# Editing a nanobody against a DUF427 domain-containing protein

The target was a DUF427 domain-containing protein, possibly a single domain of it, and the binder was a nanobody. All structures and binding effects described here were computed, not observed in experiments.

Target sequence: MSTGHRITIEQGTEHVRVVRDGQTIAESHSPLLLRETGCPVRYYLPPEDVRTELLTPSDTSTHCPFKGDASYWSLAGAPDLVWAYPTPKAEVAQVKDHFCFYDTEVVAA

Starting nanobody: DVQLQASGGGSVQAGGSLRLSCVASQNIDDFATMGWYRQVPGSQRERVALIGKSSTDYAGSVEGRFTISRDNAKNSIYLQMNNLKPEDSAVYYCRARNQYDYWGQGTQVTVSS

Here is the predicted structure of the unmutated complex.
Amino acid sequence: MSTGHRITIEQGTEHVRVVRDGQTIAESHSPLLLRETGCPVRYYLPPEDVRTELLTPSDTSTHCPFKGDASYWSLAGAPDLVWAYPTPKAEVAQVKDHFCFYDTEVVAA
Amino acid sequence: DVQLQASGGGSVQAGGSLRLSCVASQNIDDFATMGWYRQVPGSQRERVALIGKSSTDYAGSVEGRFTISRDNAKNSIYLQMNNLKPEDSAVYYCRARNQYDYWGQGTQVTVSS
């Protein structure tokens, strides 16, 4: 890991939800919170909290030098709205196969 | 360091057209999704159009009037905006995403009736 770039992962208890076009795609009380230098907090969701039947695998892949290769899924034809790391680098192994969505919302109590 | 430079905004009469451009500082194949968002003062940025490697997505309010496209050789995406309406007036922002999220500076679009 480069000097000055930090990633931490903690088990969260926040209630988070992913909604698109009025439909709940994922909802969790057990998100992993990934904090990364220069980034907002990311919520990595366990697969059991995600309606994976609504996701279509994509050929899109991106590389992160700190986390590994991300695979992407699309929703209802909209491109690449969610990613996961099937083989994450050792330092972030906790996120393996957890889904991270753009535009995840924290539900207020 | 990813930089996105948006341009092409301006003033136009209702029914007119504009084409926005966004040039990235690196190969746009490095991103999963790029797109355009817009914001009027006092509101949150709203999605206008997204483009992935094999598909596009449009907000309902612009579908049929706006077309997003990409040119990998120029590291650019574009938004062709036709049949513009006064409610399309906003600052338009280019966005590029992989696991990181990058925004360009906005470009003002003003549509007069």
């Amino acid at each position: 890991m480069s000097t000055g770039h930090r990633i931490t992962i903690e088990q969260g208890t926040e209630h988070v939800r992913v909604v698109r076009d009025g439909q709940t795609i994922a909802e969790s009380h057990s998100p992993l919170l990934l904090r990364e230098t220069g980034c907002p907090v990311r919520y990595y969701l366990p697969p059991e909290d995600v309606r994976t039947e609504l996701l279509t695998p994509s050929d899109t892949s991106t590389h992160c030098p700190f986390k590994g290769d991300a695979s992407y899924w699309s929703l209802a034809g909209a491109p690449d709205l969610v990613w996961a790391y099937p083989t994450p680098k050792a330092e972030v192994a906790q996120v393996k196969d957890h889904f991270c969505f753009y535009d995840t919302e924290v539900v207020a109590a | 360091d990813v930089q996105l430079q948006a341009s092409g905004g301006g003033s136009v009469q209702a029914g007119g057209s504009l084409r926005l451009s966004c040039v990235a500082s690196q190969n746009i194949d490095d991103f999963a999704t790029m797109g355009w968002y817009r914001q009027v003062p006092g509101s949150q940025r709203e999605r206008v159009a997204l483009i992935g490697k094999s598909s596009t997505d449009y907000a309902g309010s612009v579908e049929g009037r706006f077309t997003i496209s990409r040119d990998n050789a120029k590291n650019s995406i574009y938004l062709q905006m036709n049949n513009l309406k006064p409610e399309d007036s906003a600052v338009y922002y280019c966005r590029a995403r992989n696991q990181y999220d990058y925004w360009g500076q906005g470009t003002q679009v003003t549509v007069s009736s």

Residues are numbered sequentially along each chain, without an antibody numbering scheme.

The starting design engaged the target through all three CDR loops. In CDR1, A32 rested against target Y72, and T33 hydrogen-bonded to the backbone of target D80. In CDR2, D57 formed a salt bridge with target R20, a positive charge that also lay near framework R47. In CDR3, R97 and N98 met target Y102, Q99 reached target R42, T62 and W83, and Y100 lay against target E36 and C39.

Each mutant was compared with the working design, the best one up to that point.

## 1. I51D, S55M and R95K

Combining I51D, S55M and R95K made predicted binding much weaker. In CDR2, I51 and S55 had only grazed the target around P79, while R95 in CDR3 had no steady partner. The mutant could not be placed reliably, and the loss cannot be assigned to one edit.

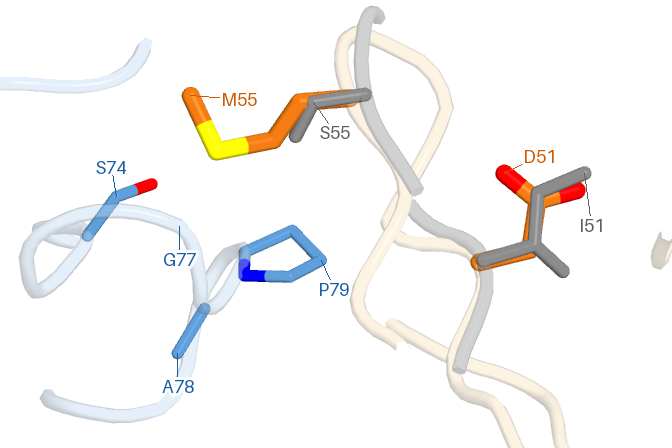
S55M and I51D near target S74, G77, A78 and P79, with old side chains gray, new ones orange and target residues blue. Only one of the repeated predictions is pictured each time, with dashes for its possible hydrogen bonds; the text follows the consensus of the predictions, so the two can differ.

## 2. T33I

With T33I, computed binding went down. Isoleucine lacks the hydroxyl that let threonine bond to the backbone of target D80, but without a dependable pose the cause remained open.

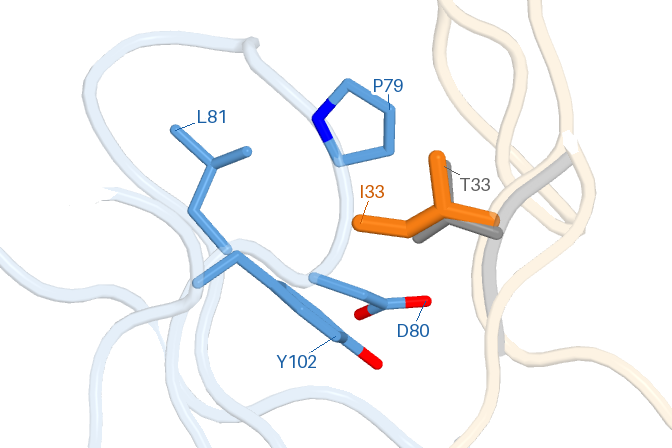
T33I beside target P79, D80, L81 and Y102.

## 3. T33V

T33V left predicted binding essentially unchanged. Valine, shaped like threonine, replaced the hydrogen bond with packing against target D80, while binder R47 and R95 gained salt bridges to target D21 and D103. The hydroxyl was apparently dispensable, though the starting design stayed in place.

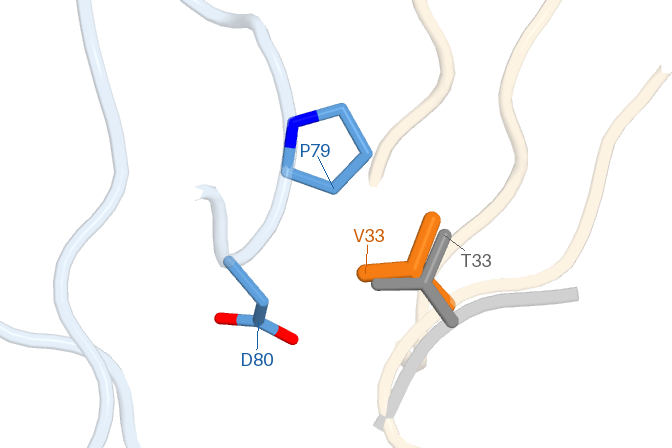
T33V beside target P79 and D80.

## 4. K53Y

The predicted effect of K53Y was neutral, and the edit was not kept. Lysine had brushed target T60, S61 and D80, and tyrosine made similarly faint contact with D59, T60 and D80. This CDR2 side chain seemed peripheral.

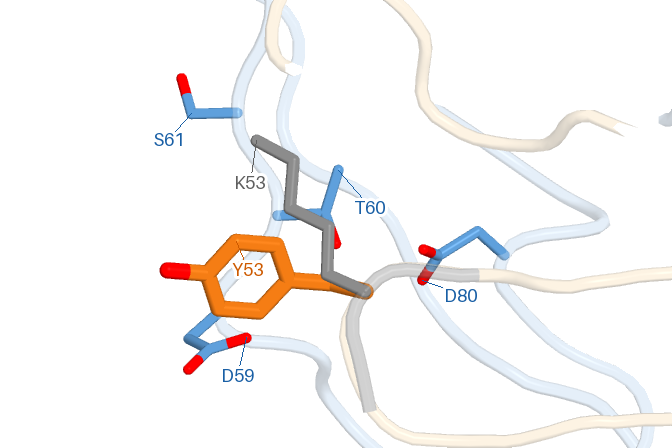
K53Y near target D59, T60, S61 and D80.

## 5. G52I

G52I underperformed badly in silico. The CDR2 glycine had just reached target P79 and D80, and the mutant had no trustworthy placement. A bulky hydrocarbon may fit poorly so close to that loop.

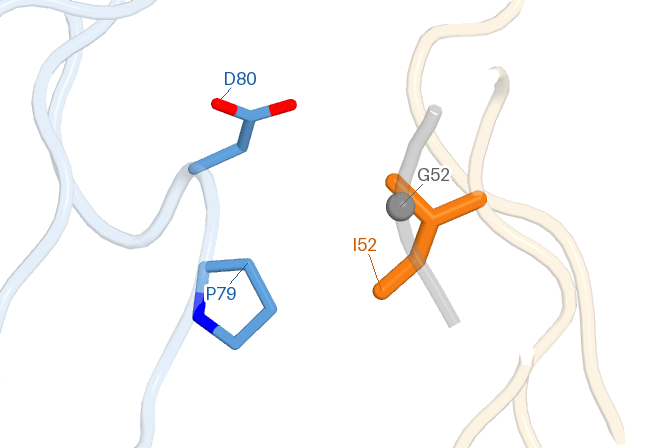
G52I next to target P79 and D80.

## 6. Y100I

Predicted binding was weaker with Y100I. Tyrosine had hydrogen-bonded to target E36 and lain against both E36 and C39. Isoleucine offers neither the ring nor the hydroxyl, which may explain why no clear pose emerged.

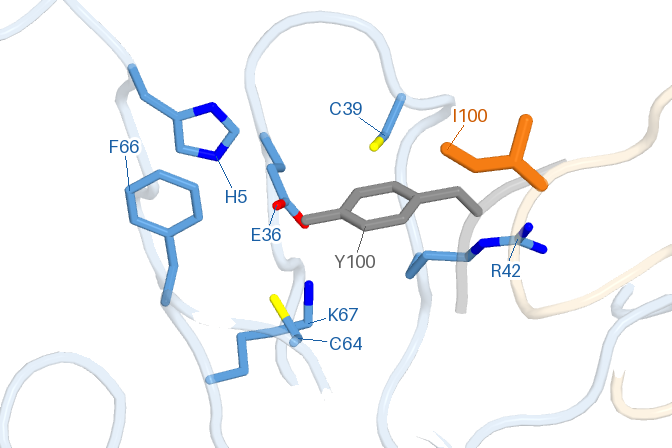
Y100I among target residues including E36, C39 and R42.

## 7. R97I, Q99V and Y100K

Together, R97I, Q99V and Y100K had a negative predicted effect. They replaced three CDR3 side chains that had touched target Y102, T62, W83, E36 and C39. The binding mode became uncertain, and the edits' separate costs are unknown.

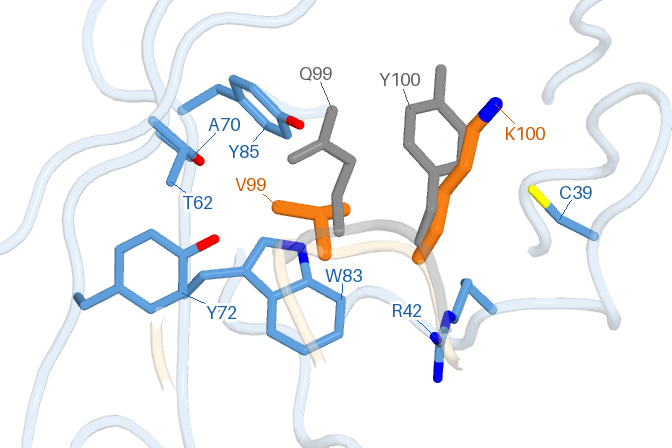
Q99V and Y100K near target residues including C39, R42, T62 and W83.

## 8. D57S

D57S underperformed in silico and yielded no reliable pose. Aspartate had paired with target R20 and rested against A78. Neutral serine cannot form that salt bridge, suggesting that the charge mattered, perhaps partly by offsetting repulsion between target R20 and binder R47.

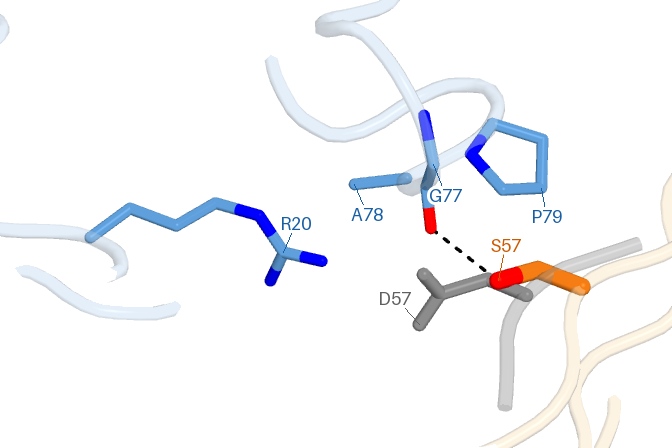
D57S near target R20, G77, A78 and P79.

## 9. D30S, N98M and D101Y

Computed binding fell sharply with D30S, N98M and D101Y. D30 had skimmed target T62 and D101 had no steady contact, whereas N98 lay against T62 and bonded through its backbone to target Y102. With three edits and an unresolved pose, none could be singled out.

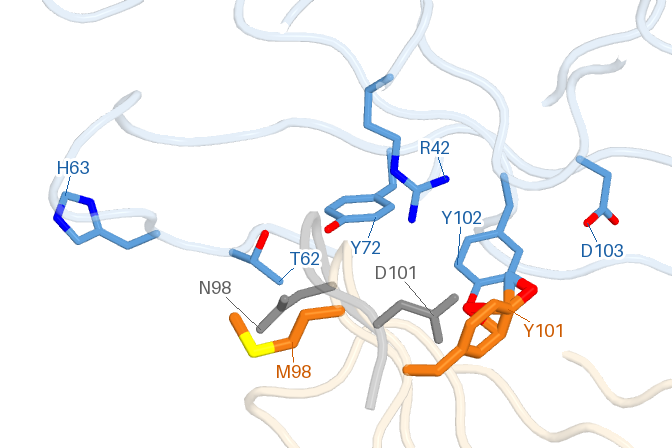
N98M and D101Y near target residues including T62, Y72, Y102 and D103.

## 10. A32T

The predicted effect of A32T was negative. Alanine's methyl group had sat against target Y72, and the mutant's position was uncertain. The larger, branched threonine may have crowded that spot.

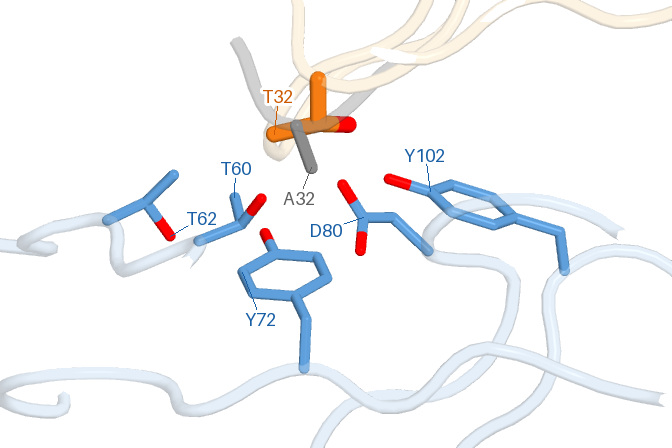
A32T near target T60, T62, Y72, D80 and Y102.

## 11. S55G

S55G outperformed the starting design in silico and became the working design. Serine had grazed target G77 and P79, and glycine grazed only P79. The main changes lay elsewhere: binder T33 met target Y102, L50 met target L81, and R47 paired with target D21. Meanwhile, N98 and Q99 lost contacts with target T62, and Y100 lost its hydrogen bond to target E36. Glycine's backbone freedom may have let CDR2 settle differently.

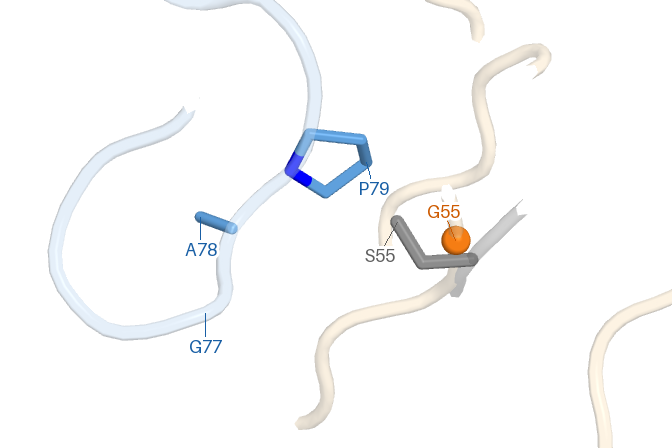
S55G beside target G77, A78 and P79.

## 12. G52T

Adding G52T made predicted binding weaker. Threonine turned glycine's faint contacts into packing against target P79 and D80, plus a hydrogen bond to D80. Binder S54 traded a hydrogen bond to target S74 for one to T60. These contacts do not explain the decline.

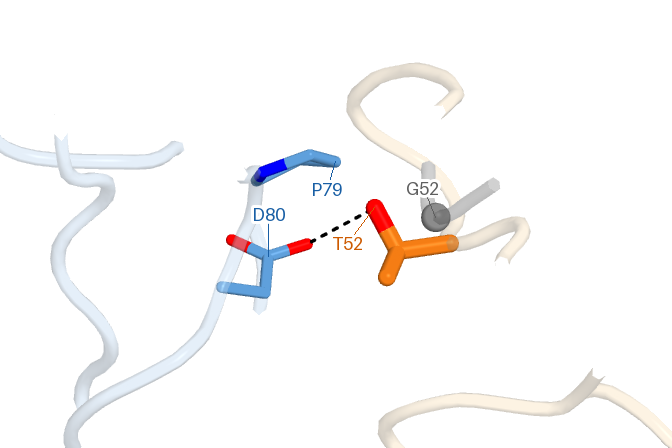
G52T against target P79 and D80.

## 13. T33I

On the S55G background, T33I underperformed in silico. Isoleucine kept threonine's contact with target Y102 and added P79, but binder L50 lost its packing against target L81. A local gain may have been outweighed nearby.

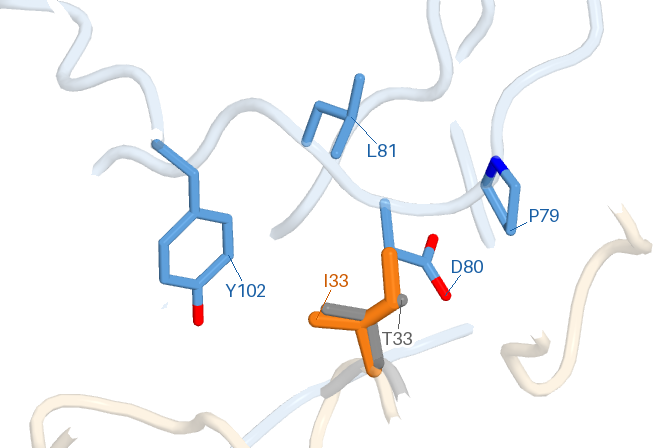
T33I among target P79, D80, L81 and Y102.

## 14. A32L

A32L had a strongly negative predicted effect. Leucine retained target Y72 and reached T62, and new contacts appeared around target Y102 and D103. However, binder S54 and N98 lost hydrogen bonds to target S74 and Y102, and R97 lost a salt bridge to D103. As with threonine, extra bulk here probably disturbed the fit.

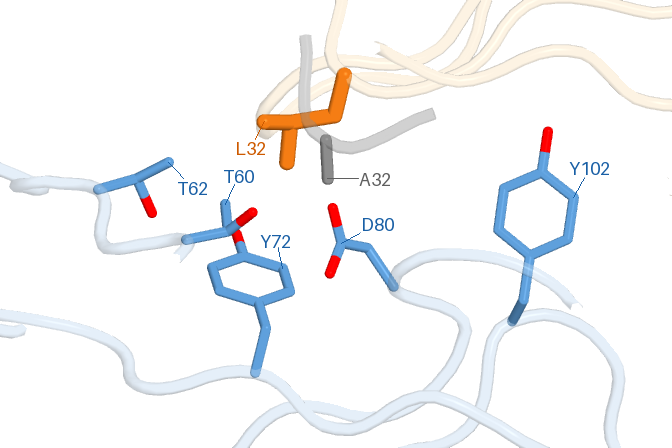
A32L near target T60, T62, Y72, D80 and Y102.

## 15. G52K

Predicted binding was far weaker with G52K, and no convincing pose remained. Lysine could in principle pair with target D80, but its long side chain may not fit where glycine had approached P79 and D80.

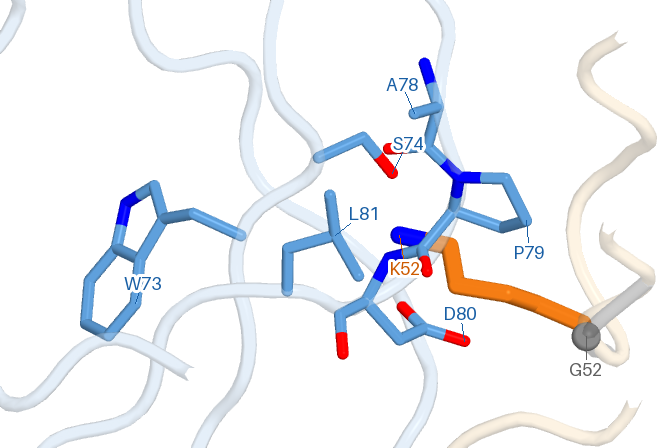
G52K laid onto the earlier design's pose, near target residues including W73, P79, D80 and L81.

## 16. R97M

With R97M, computed binding went up, and the edit joined S55G in the working design. Methionine kept the packing against target Y102 while giving up arginine's salt bridge to D103. A flexible, nonpolar side chain may suit that ring better.

Binder N98 also regained target T62 and bonded to Y72. Binder T33 left target Y102 for the backbone of P79, and Y100 lost contact with target G38.

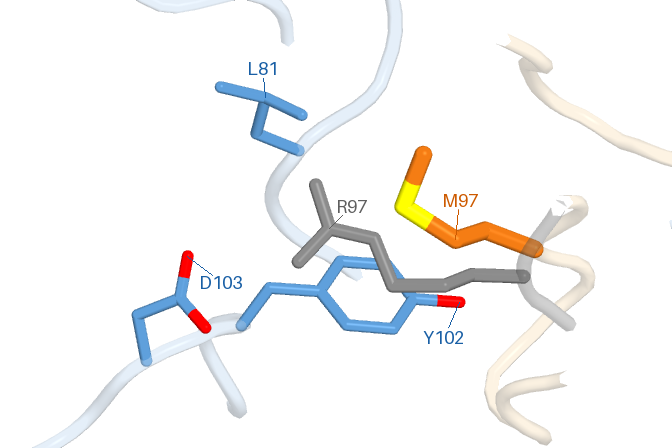
R97M near target L81, Y102 and D103.

## 17. D30V, T33I and G52T

The combination of D30V, T33I and G52T outperformed the working design in silico, and all three were carried forward. V30 made no steady contact, where aspartate had brushed target T62. I33 exchanged a hydrogen bond to the backbone of target P79 for nonpolar contact with L81 and Y102. T52 lay against target P79 and D80 and hydrogen-bonded to D80.

The pose shifted, bringing binder A32 to target Y102, and R47 and L50 to target D103. Binder L50, R95 and N98 lost contacts with target L81, D103 and T62, respectively. T33I and G52T had each been unfavorable alone, so their value seemed to depend on context, whether on each other, D30V or the earlier R97M.

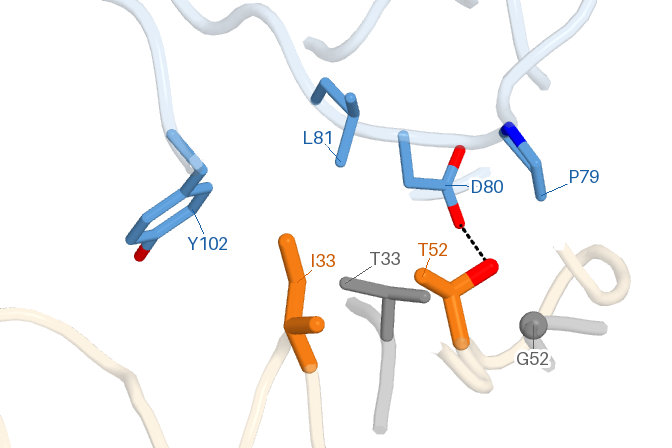
T33I and G52T against target P79, D80, L81 and Y102.

## 18. I33L, D57F and Y100T

Computed binding dropped steeply with I33L, D57F and Y100T. L33 kept target Y102 but lost L81, F57 kept target A78 but lost the R20 salt bridge, and T100 only skimmed target G38 and C39, where tyrosine had packed. Binder N98 and Q99 also lost contacts with target R42 and C39. Any of the edits could have contributed.

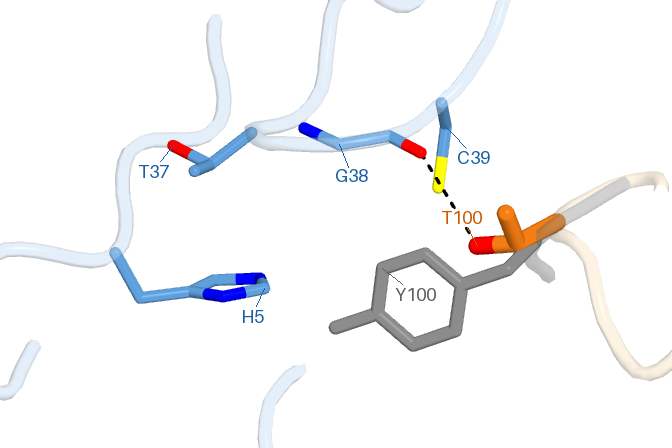
Y100T near target H5, T37, G38 and C39.

## 19. A32G, I33T and S54E

A32G, I33T and S54E together made predicted binding much weaker. A32 had touched target Y72 and Y102, I33 had touched L81 and Y102, and S54 had hydrogen-bonded to S58, T60 and D80. Lost packing and a glutamate near acidic target D80 are both plausible causes, but the mutant could not be positioned with confidence.

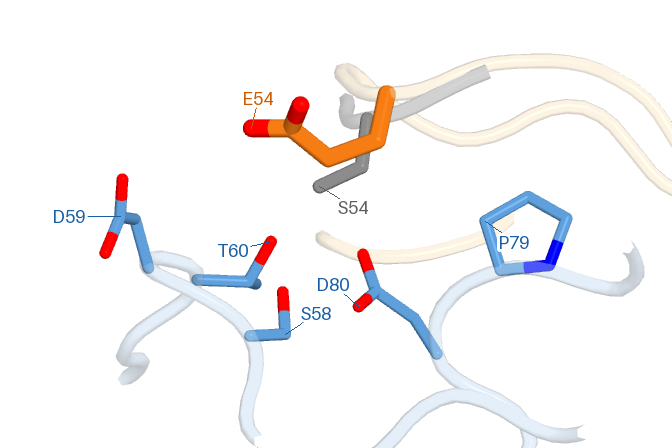
S54E near target S58, D59, T60, P79 and D80.

## What this target wants from a binder

The best design overall was mutant 17, carrying D30V, T33I, G52T, S55G and R97M. Its predicted binding was far stronger than the starting design's, and its interface was modelled with confidence.

Final nanobody: DVQLQASGGGSVQAGGSLRLSCVASQNIDVFAIMGWYRQVPGSQRERVALITKSGTDYAGSVEGRFTISRDNAKNSIYLQMNNLKPEDSAVYYCRAMNQYDYWGQGTQVTVSS

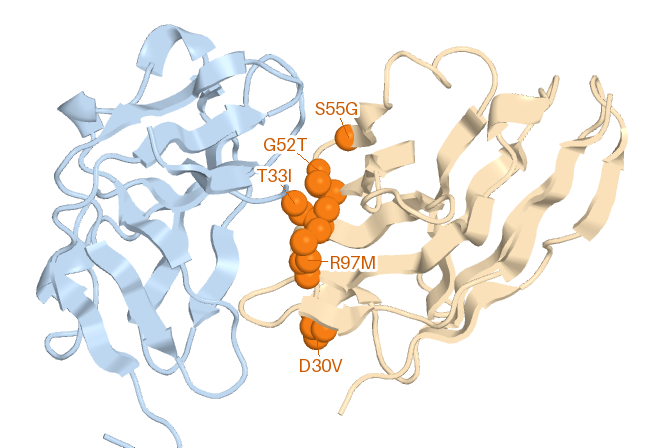
The final complex, with the target pale blue, the binder pale orange and side chains that differ from the start as orange spheres.

The predictions favor nonpolar side chains around target Y72, L81 and Y102: a small alanine at binder position 32, methionine at 97 and, in the final context, isoleucine at 33. Along the target's P79–D80 loop, they favor compact residues: glycine at 55, a hydrogen-bonding serine at 54 and, in that same context, threonine at 52.

They also favor keeping binder D57 opposite target R20, and aromatic Y100 against target G38 and C39. The modelled interface was completed by binder R47 pairing with target D21 and D103, Y37 and L50 meeting D103, the N98 and Q99 backbones bonding to target R42, and D101 touching target P40.

The predictions argue against enlarging position 32, placing isoleucine or lysine at 52, removing the charge at 57 and replacing the ring at 100. Added contacts alone did not guarantee stronger predicted binding, and edits that were unfavorable singly could still belong to a favorable combination.